# A nanobody against an archaeal DUF1844 protein

The starting design was a nanobody (VHH) facing a largely helical surface on an archaeal DUF1844 domain-containing protein. All structures and outcomes here came from a prediction model, and real binding may differ.

Target sequence, possibly a single domain: MFQDKETETFFTVVHMFQRSAMANLGLLEHPEGGLKFNFSEAKDIIDILRMLQNKTQGNLDASAEAMLKGVISELQMQFMQGPKRKKRMEEEEANMQNVRQTFENPRQAPVEDVSSEE

Starting nanobody, numbered sequentially rather than by an antibody scheme: DVQLVESGGGLVNPGGSLRLSCAASGRTFGIFSMGWFRQAPGKEREFVVAISRDGTTLDAVSLEGRFTISRDNAKNTVYLQINSLRPEDTAVYYCASSLLLLFTSSFAAKFVDYWGQGTLVTVSS

Predicted structure:
């Protein structure tokens, strides 16, 4: 339990940013639907949380300080793993599309753009 | 999205034991701390026990160590072992997941991200 109401309210804000960062790292359903990646936005959110950590230095008890540090550390780790997570998801989507196209359209008409149009 | 489904509730005799299970769906089980809460009739939902992603546990001091949580990340499942059951343990038990649960020794239900539907444990008198 947090020691006072203001600290509890502070962590309501931290939790909101934590969820938003995770949603931009492909780890939670994005408000726009589905799993999405926006590394620029995720980085900006992590920077906001680091700013809050700096501005609250000396004003959080040991438990609250450890909690904020843990939130930031986890988000930084997930940010670093984000590109690999995105690549894996894109590869899975490409495999699914390839399988579907093989069953539905075993032969595709070739796209021809021969130099005769010059 | 995560869906949590509890099972294993039922009627037990005082002094008995019960094991609850919570199966989690979704691809992101591993980013959550997991926990159990309970709600007795006419009471507020209260914290029982939680486990972090790395297996570190936190339990409510008033429960005297009778409640043990474990997790199996390969099966996306969390377990609650309840020993030495007492009539006051009668409650609906809820599985919970949170991004925030195990960064502090304090825990409030308002920070739970996903709740299960609950499973009833009744301890006969």

In CDR3, L99 lay against target Q18, R19 and M22, L100 against H15 and M67, and F103 against M67. Binder F111 met target F2, E8, F11, T12 and H15, while binder D113 hydrogen-bonded to H15 and formed a salt bridge with R19. CDR1 rested on the target loop around L27, and R53 of CDR2 paired with target E74.

Every edit was to the nanobody. Each trial was built on and compared with the reference, the best design up to that point.

## CDR3 along the target helices

Trial 1, F103I+F111T, was predicted to be very harmful. The model could no longer place the binder reliably. The lost rings had covered target M67 and the patch around target F11, and the smaller replacements probably could not match that coverage.

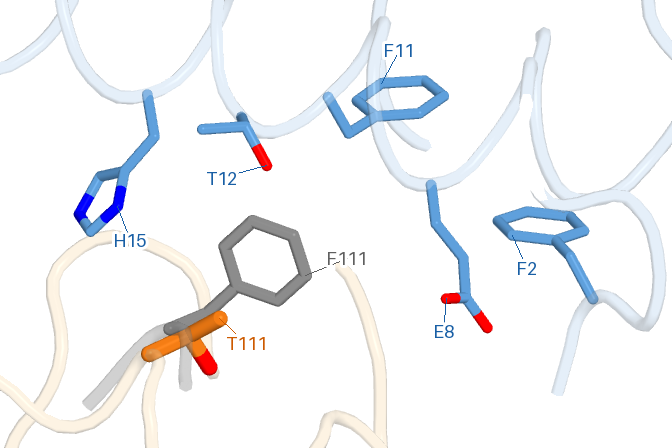
F111T beside target F2, E8, F11, T12 and H15, with the old side chain gray, the new one orange and target residues blue. Here and below, any dashes link polar atoms that lie close in one sampled model; only those that persist from model to model count as bonds in the text.

With L101P+T104P+S105G in trial 2, predicted affinity increased. L101 had lacked a steady partner, but P101 settled against target G70 and V71, where glycine leaves room for a compact ring. P104 made a backbone hydrogen bond with target M1, and G105 grazed M1 and F2. Two prolines and a glycine may together have favored a closer-fitting turn. This design became the reference.

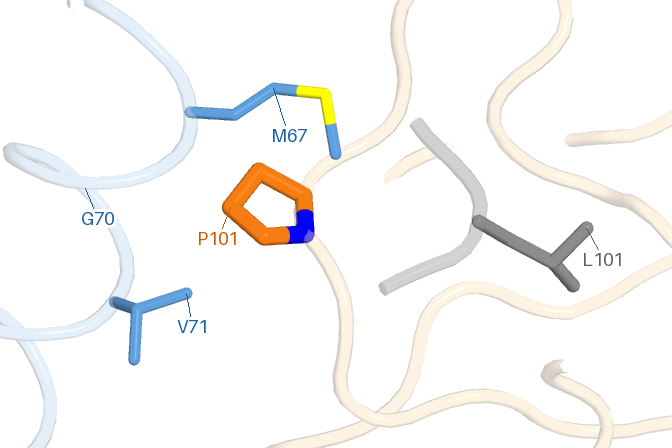
L101P near target M67, G70 and V71, with the old binder laid onto the new pose.

Trial 3, L100Y+P104M, was predicted to destabilize the complex severely. No dependable pose emerged. Tyrosine may have been too large for leucine's place between target H15 and M67, while methionine removed the proline's backbone constraint beside target M1.

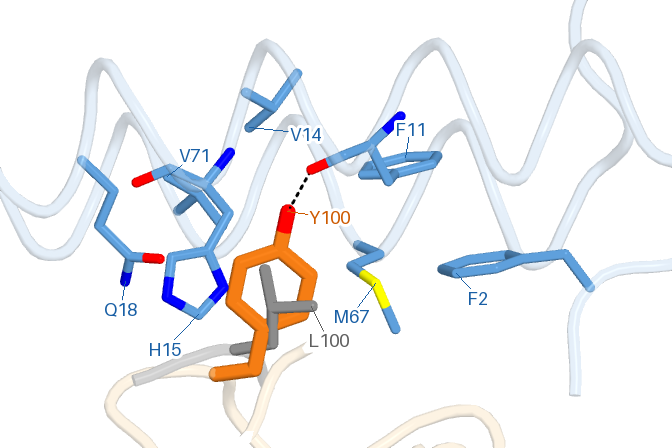
L100Y among target F11, H15, Q18, M67 and V71.

Predicted affinity fell sharply in trial 4, L99D+F111I+D113I. The binder's position became uncertain. The edits put a charge where leucine had met target M22, removed the ring beside target F11, and eliminated the carboxylate serving target H15 and R19. Any of these could have been costly.

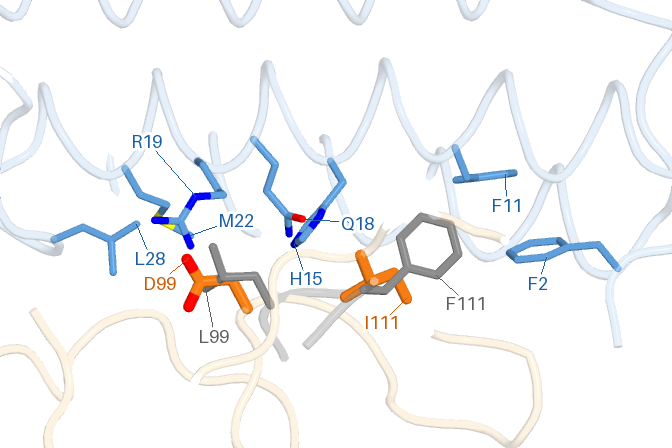
L99D+F111I near target F11, H15, Q18, R19 and M22, with the variant laid onto the earlier pose.

## CDR1, CDR2 and the middle of CDR3

Trial 5 paired I31W+F111N and was predicted to be very harmful. Again the pose was unresolved. In CDR1, I31 had only brushed target M22, L27, E74 and Q78, so tryptophan's effect there was unclear. Small, polar asparagine seemed a poor substitute for the broad nonpolar face of F111.

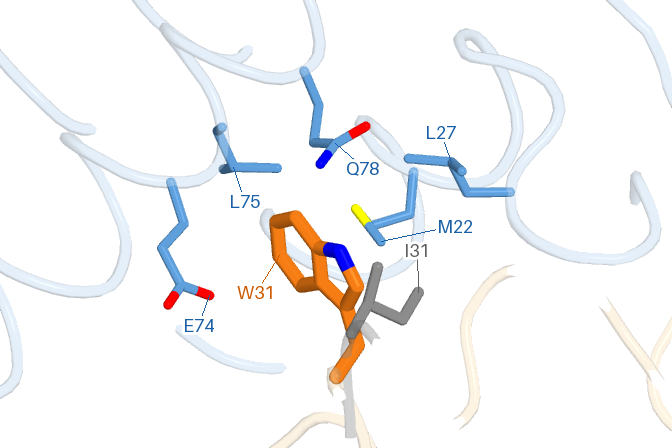
I31W near target M22, L27, E74 and Q78.

For trial 6, L100F+P101F+F103L, the model predicted strong destabilization. F100 kept target H15 and M67 and added Q18 and V71, F101 traded target V71 for E74, and L103 held M67 but lost A66. Binder R53 also lost its packing against target E74. The larger rings may have crowded the helix despite reaching new partners.

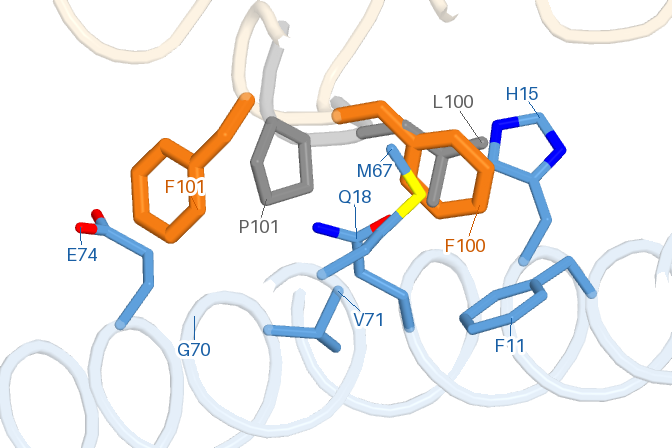
L100F+P101F near target H15, Q18, M67, G70, V71 and E74.

Trial 7, T56R+F103G, was predicted to be helpful. Position 56 in CDR2 had no steady partner before or after. G103 gave up the ring's contact with target A66 and barely reached M67. Binder L100 also lost M67, while F111 gained a backbone hydrogen bond to target H15. The contacts did not readily explain the gain, though glycine may have eased the turn. Both edits entered the reference.

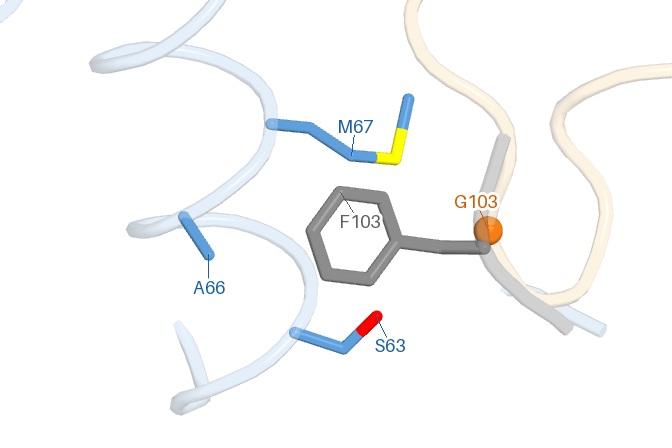
F103G beside target S63, A66 and M67.

G103F+G105S, in trial 8, lowered predicted affinity greatly. The restored ring leaned on target M67, and S105 only skimmed M1. Binder K110 gained a salt bridge with target E8, but F111 lost its backbone bond to H15. Both edits restored starting residues, suggesting that at least one glycine mattered to the loop's shape.

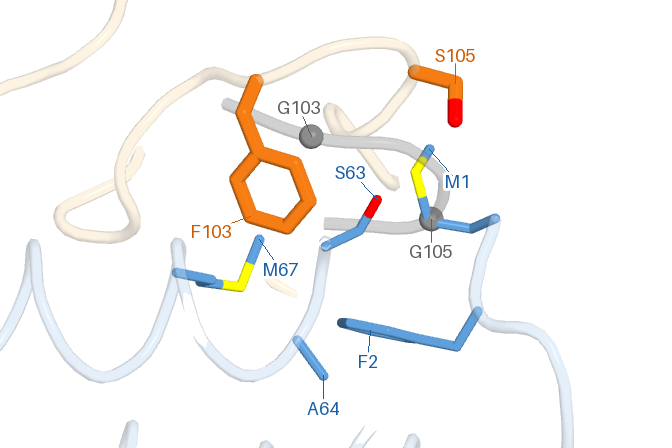
G103F+G105S near target M1, F2, S63 and M67.

## CDR3 and the target's N-terminal region

Trial 9, K110I+F111V+Y114N, was predicted to be highly damaging. I110 removed a like charge near target K5 and touched T12 instead of E8. V111 retained target T12 and H15 but lost F2, E8 and F11, and N114 gave up tyrosine's contact with target L28. The lost aromatic surface probably outweighed any electrostatic relief.

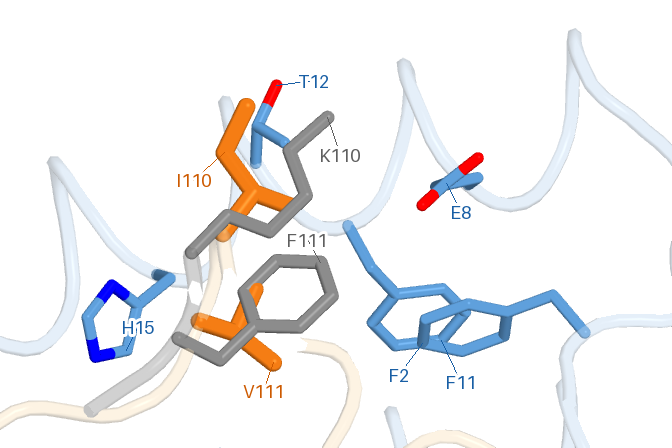
F111V+K110I near target F2, E8, F11, T12 and H15.

A large drop in predicted affinity followed G105Y+D113T in trial 10. Y105 gained firmer contact with target M1. However, T113 lost aspartate's hydrogen bond to target H15 and its salt bridge with R19, a pairing that a neutral side chain cannot reproduce.

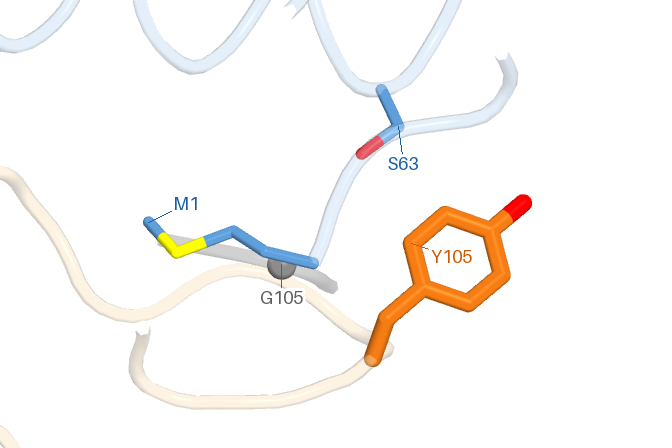
G105Y near target M1 and S63, with the old binder laid onto the new pose.

Trial 11, P104K+G105L, was predicted to destabilize the complex. K104 left target M1 and only grazed S63, while L105 reached F2, S63 and M67. Leucine's added contact apparently did not make up for replacing the proline-glycine pair, which is well suited to tight turns.

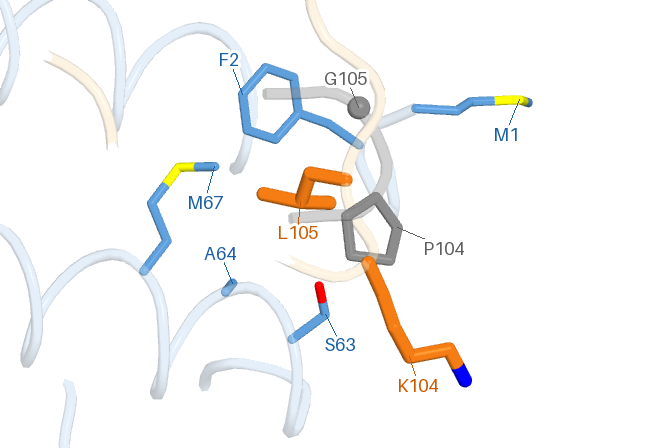
G105L+P104K near target M1, F2, S63 and M67, with the old binder laid onto the new pose.

## The flanks and turn of CDR3

S98T+A109P, in trial 12, was predicted to stabilize the complex. Position 98 touched target H15 lightly before and after, and position 109 remained without a steady partner. Binder L100 regained target M67. The benefit may have been indirect, with branched threonine and rigid proline steadying the loop. The reference took on both edits.

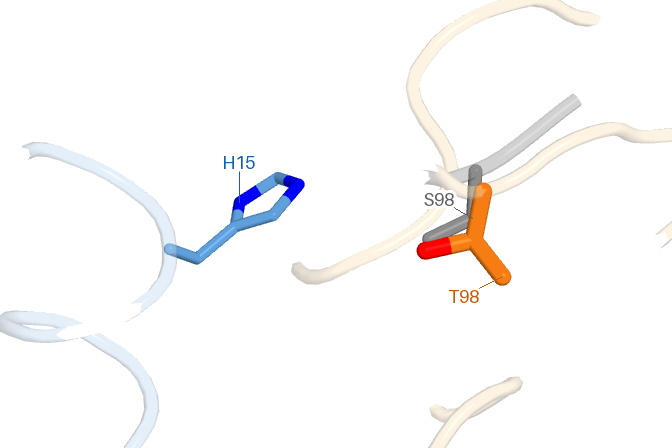
S98T beside target H15.

In trial 13, L99E+G105H reduced predicted affinity steeply. E99 kept the backbone hydrogen bond to target Q18 and contact with M22, but lost leucine's packing against Q18 and R19. H105 hydrogen-bonded to target D4 and touched E8, and the pose shifted. Even beside a target arginine, position 99 seemed to prefer a nonpolar side chain to an acid.

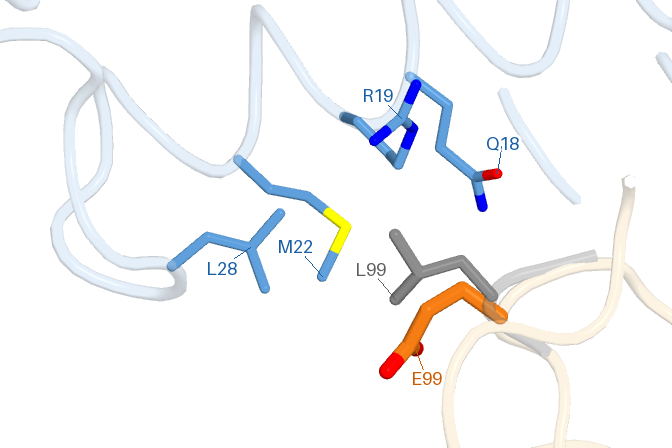
L99E near target Q18, R19, M22 and L28.

Trial 14, P101N+F111T, was predicted to be harmful. N101 lost target G70 and V71 and barely reached M67. Of the ring's former partners, T111 kept only target H15, to which its backbone hydrogen-bonded. Binder P104 picked up target F11 and A64, possibly offsetting some of the lost nonpolar contact.

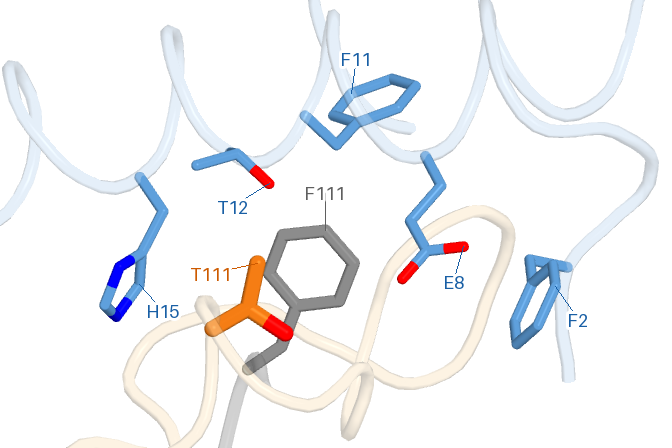
F111T near target F2, E8, F11, T12 and H15.

Predicted affinity decreased with R53K+G103E+S106T in trial 15. K53 formed a salt bridge with target E74, where arginine had simply rested against it. E103 contacted target M67, and T106 lost serine's faint touch on F2. Placing a charge against methionine, or losing glycine's flexibility, may have cost more than the salt bridge returned.

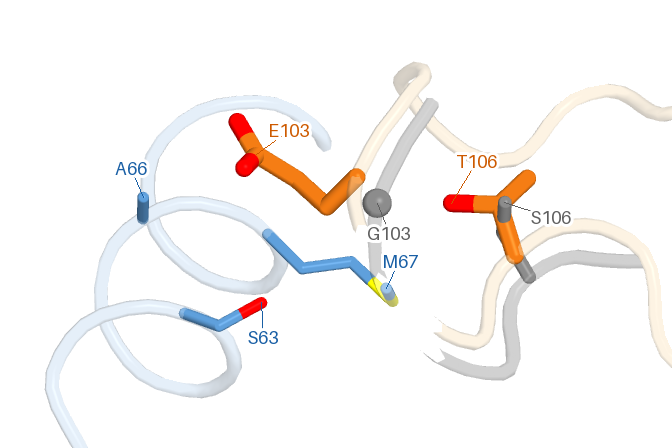
G103E+S106T near target S63, A66 and M67.

Trial 16, P101F+G103S+G105Y, was predicted to be strongly destabilizing. F101 kept target M67 and G70 but lost V71, and S103 brushed S63 and M67. Y105 reached target T7 and M67 and hydrogen-bonded to D61. Meanwhile, binder P104 lost target S63 and F111 lost F2, suggesting that the reshaped turn disturbed its neighbors.

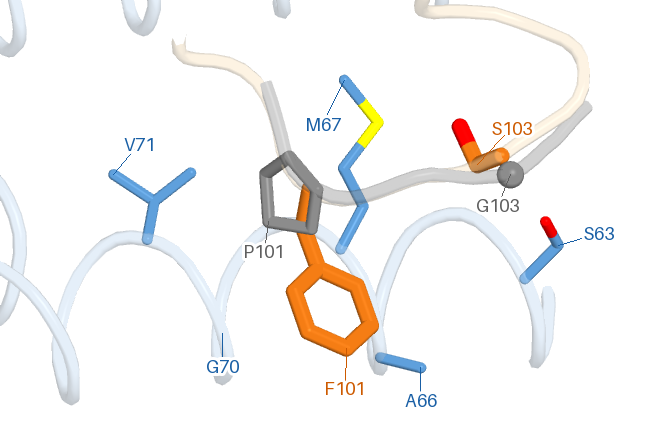
P101F+G103S near target S63, A66, M67, G70 and V71.

For G103F+G105H+K110R in trial 17, predicted affinity was much lower. F103 covered target A66 and M67, H105 skimmed F2 and Q3, and R110 formed a salt bridge with E8. Binder P101 lost target M67, however, and P104 lost S63. Replacing both glycines probably displaced the turn again.

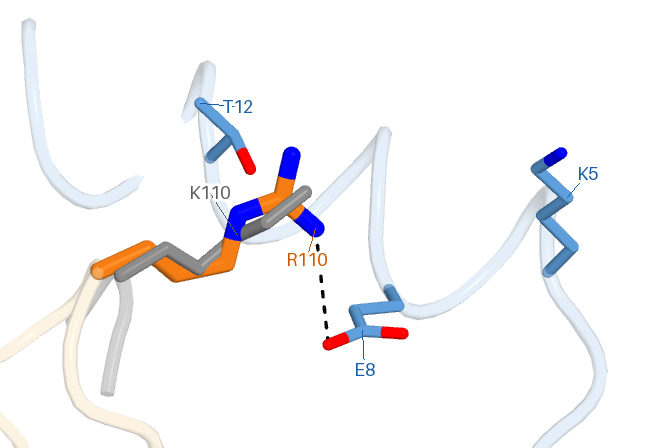
K110R near target K5, E8 and T12.

## The resulting interface

The best design came from trial 12 and carried T56R+S98T+L101P+F103G+T104P+S105G+A109P. Its interface was modelled with confidence, and its predicted affinity was far above that of the start.

Final nanobody: DVQLVESGGGLVNPGGSLRLSCAASGRTFGIFSMGWFRQAPGKEREFVVAISRDGRTLDAVSLEGRFTISRDNAKNTVYLQINSLRPEDTAVYYCASTLLPLGPGSFAPKFVDYWGQGTLVTVSS

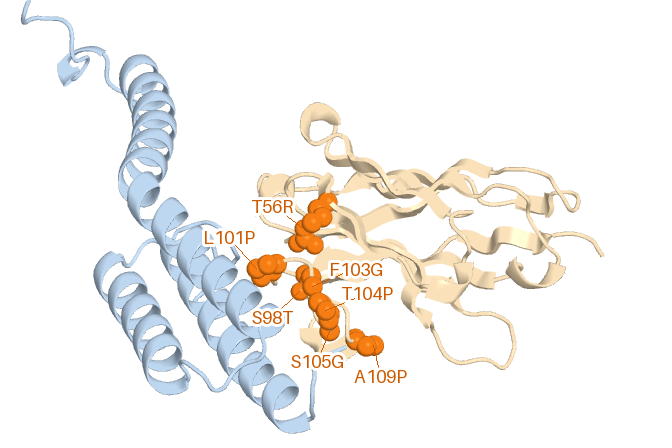
The whole final complex, with the target pale blue, the binder pale orange and side chains that differ from the start as orange spheres.

## What this target wants from a binder

Edits always came in groups, so preferences at single positions remained inferences. The predictions favored an interface carried by CDR3, with an aromatic F111 spanning target F2, E8, F11, T12 and H15. They favored leucine at binder 99 against target Q18, R19 and M22, leucine at 100 between H15 and M67, and an acidic D113 paired with H15 and R19. At the edges, binder T28, I31 and R53 met target L27, M22 and E74, respectively.

The turn fared best with compact residues: proline at binder 101 over target M67, G70 and V71, proline at 104 near M1 and S63, and glycines at 103 and 105. Every trial that replaced either glycine lowered predicted affinity, even when the new side chain gained contacts.

The predictions disfavored smaller side chains at binder 111, acids at 99, aromatics at 100 or 101, and loss of the charge at 113. New salt bridges to target E8 or E74 did not rescue designs that also altered the turn.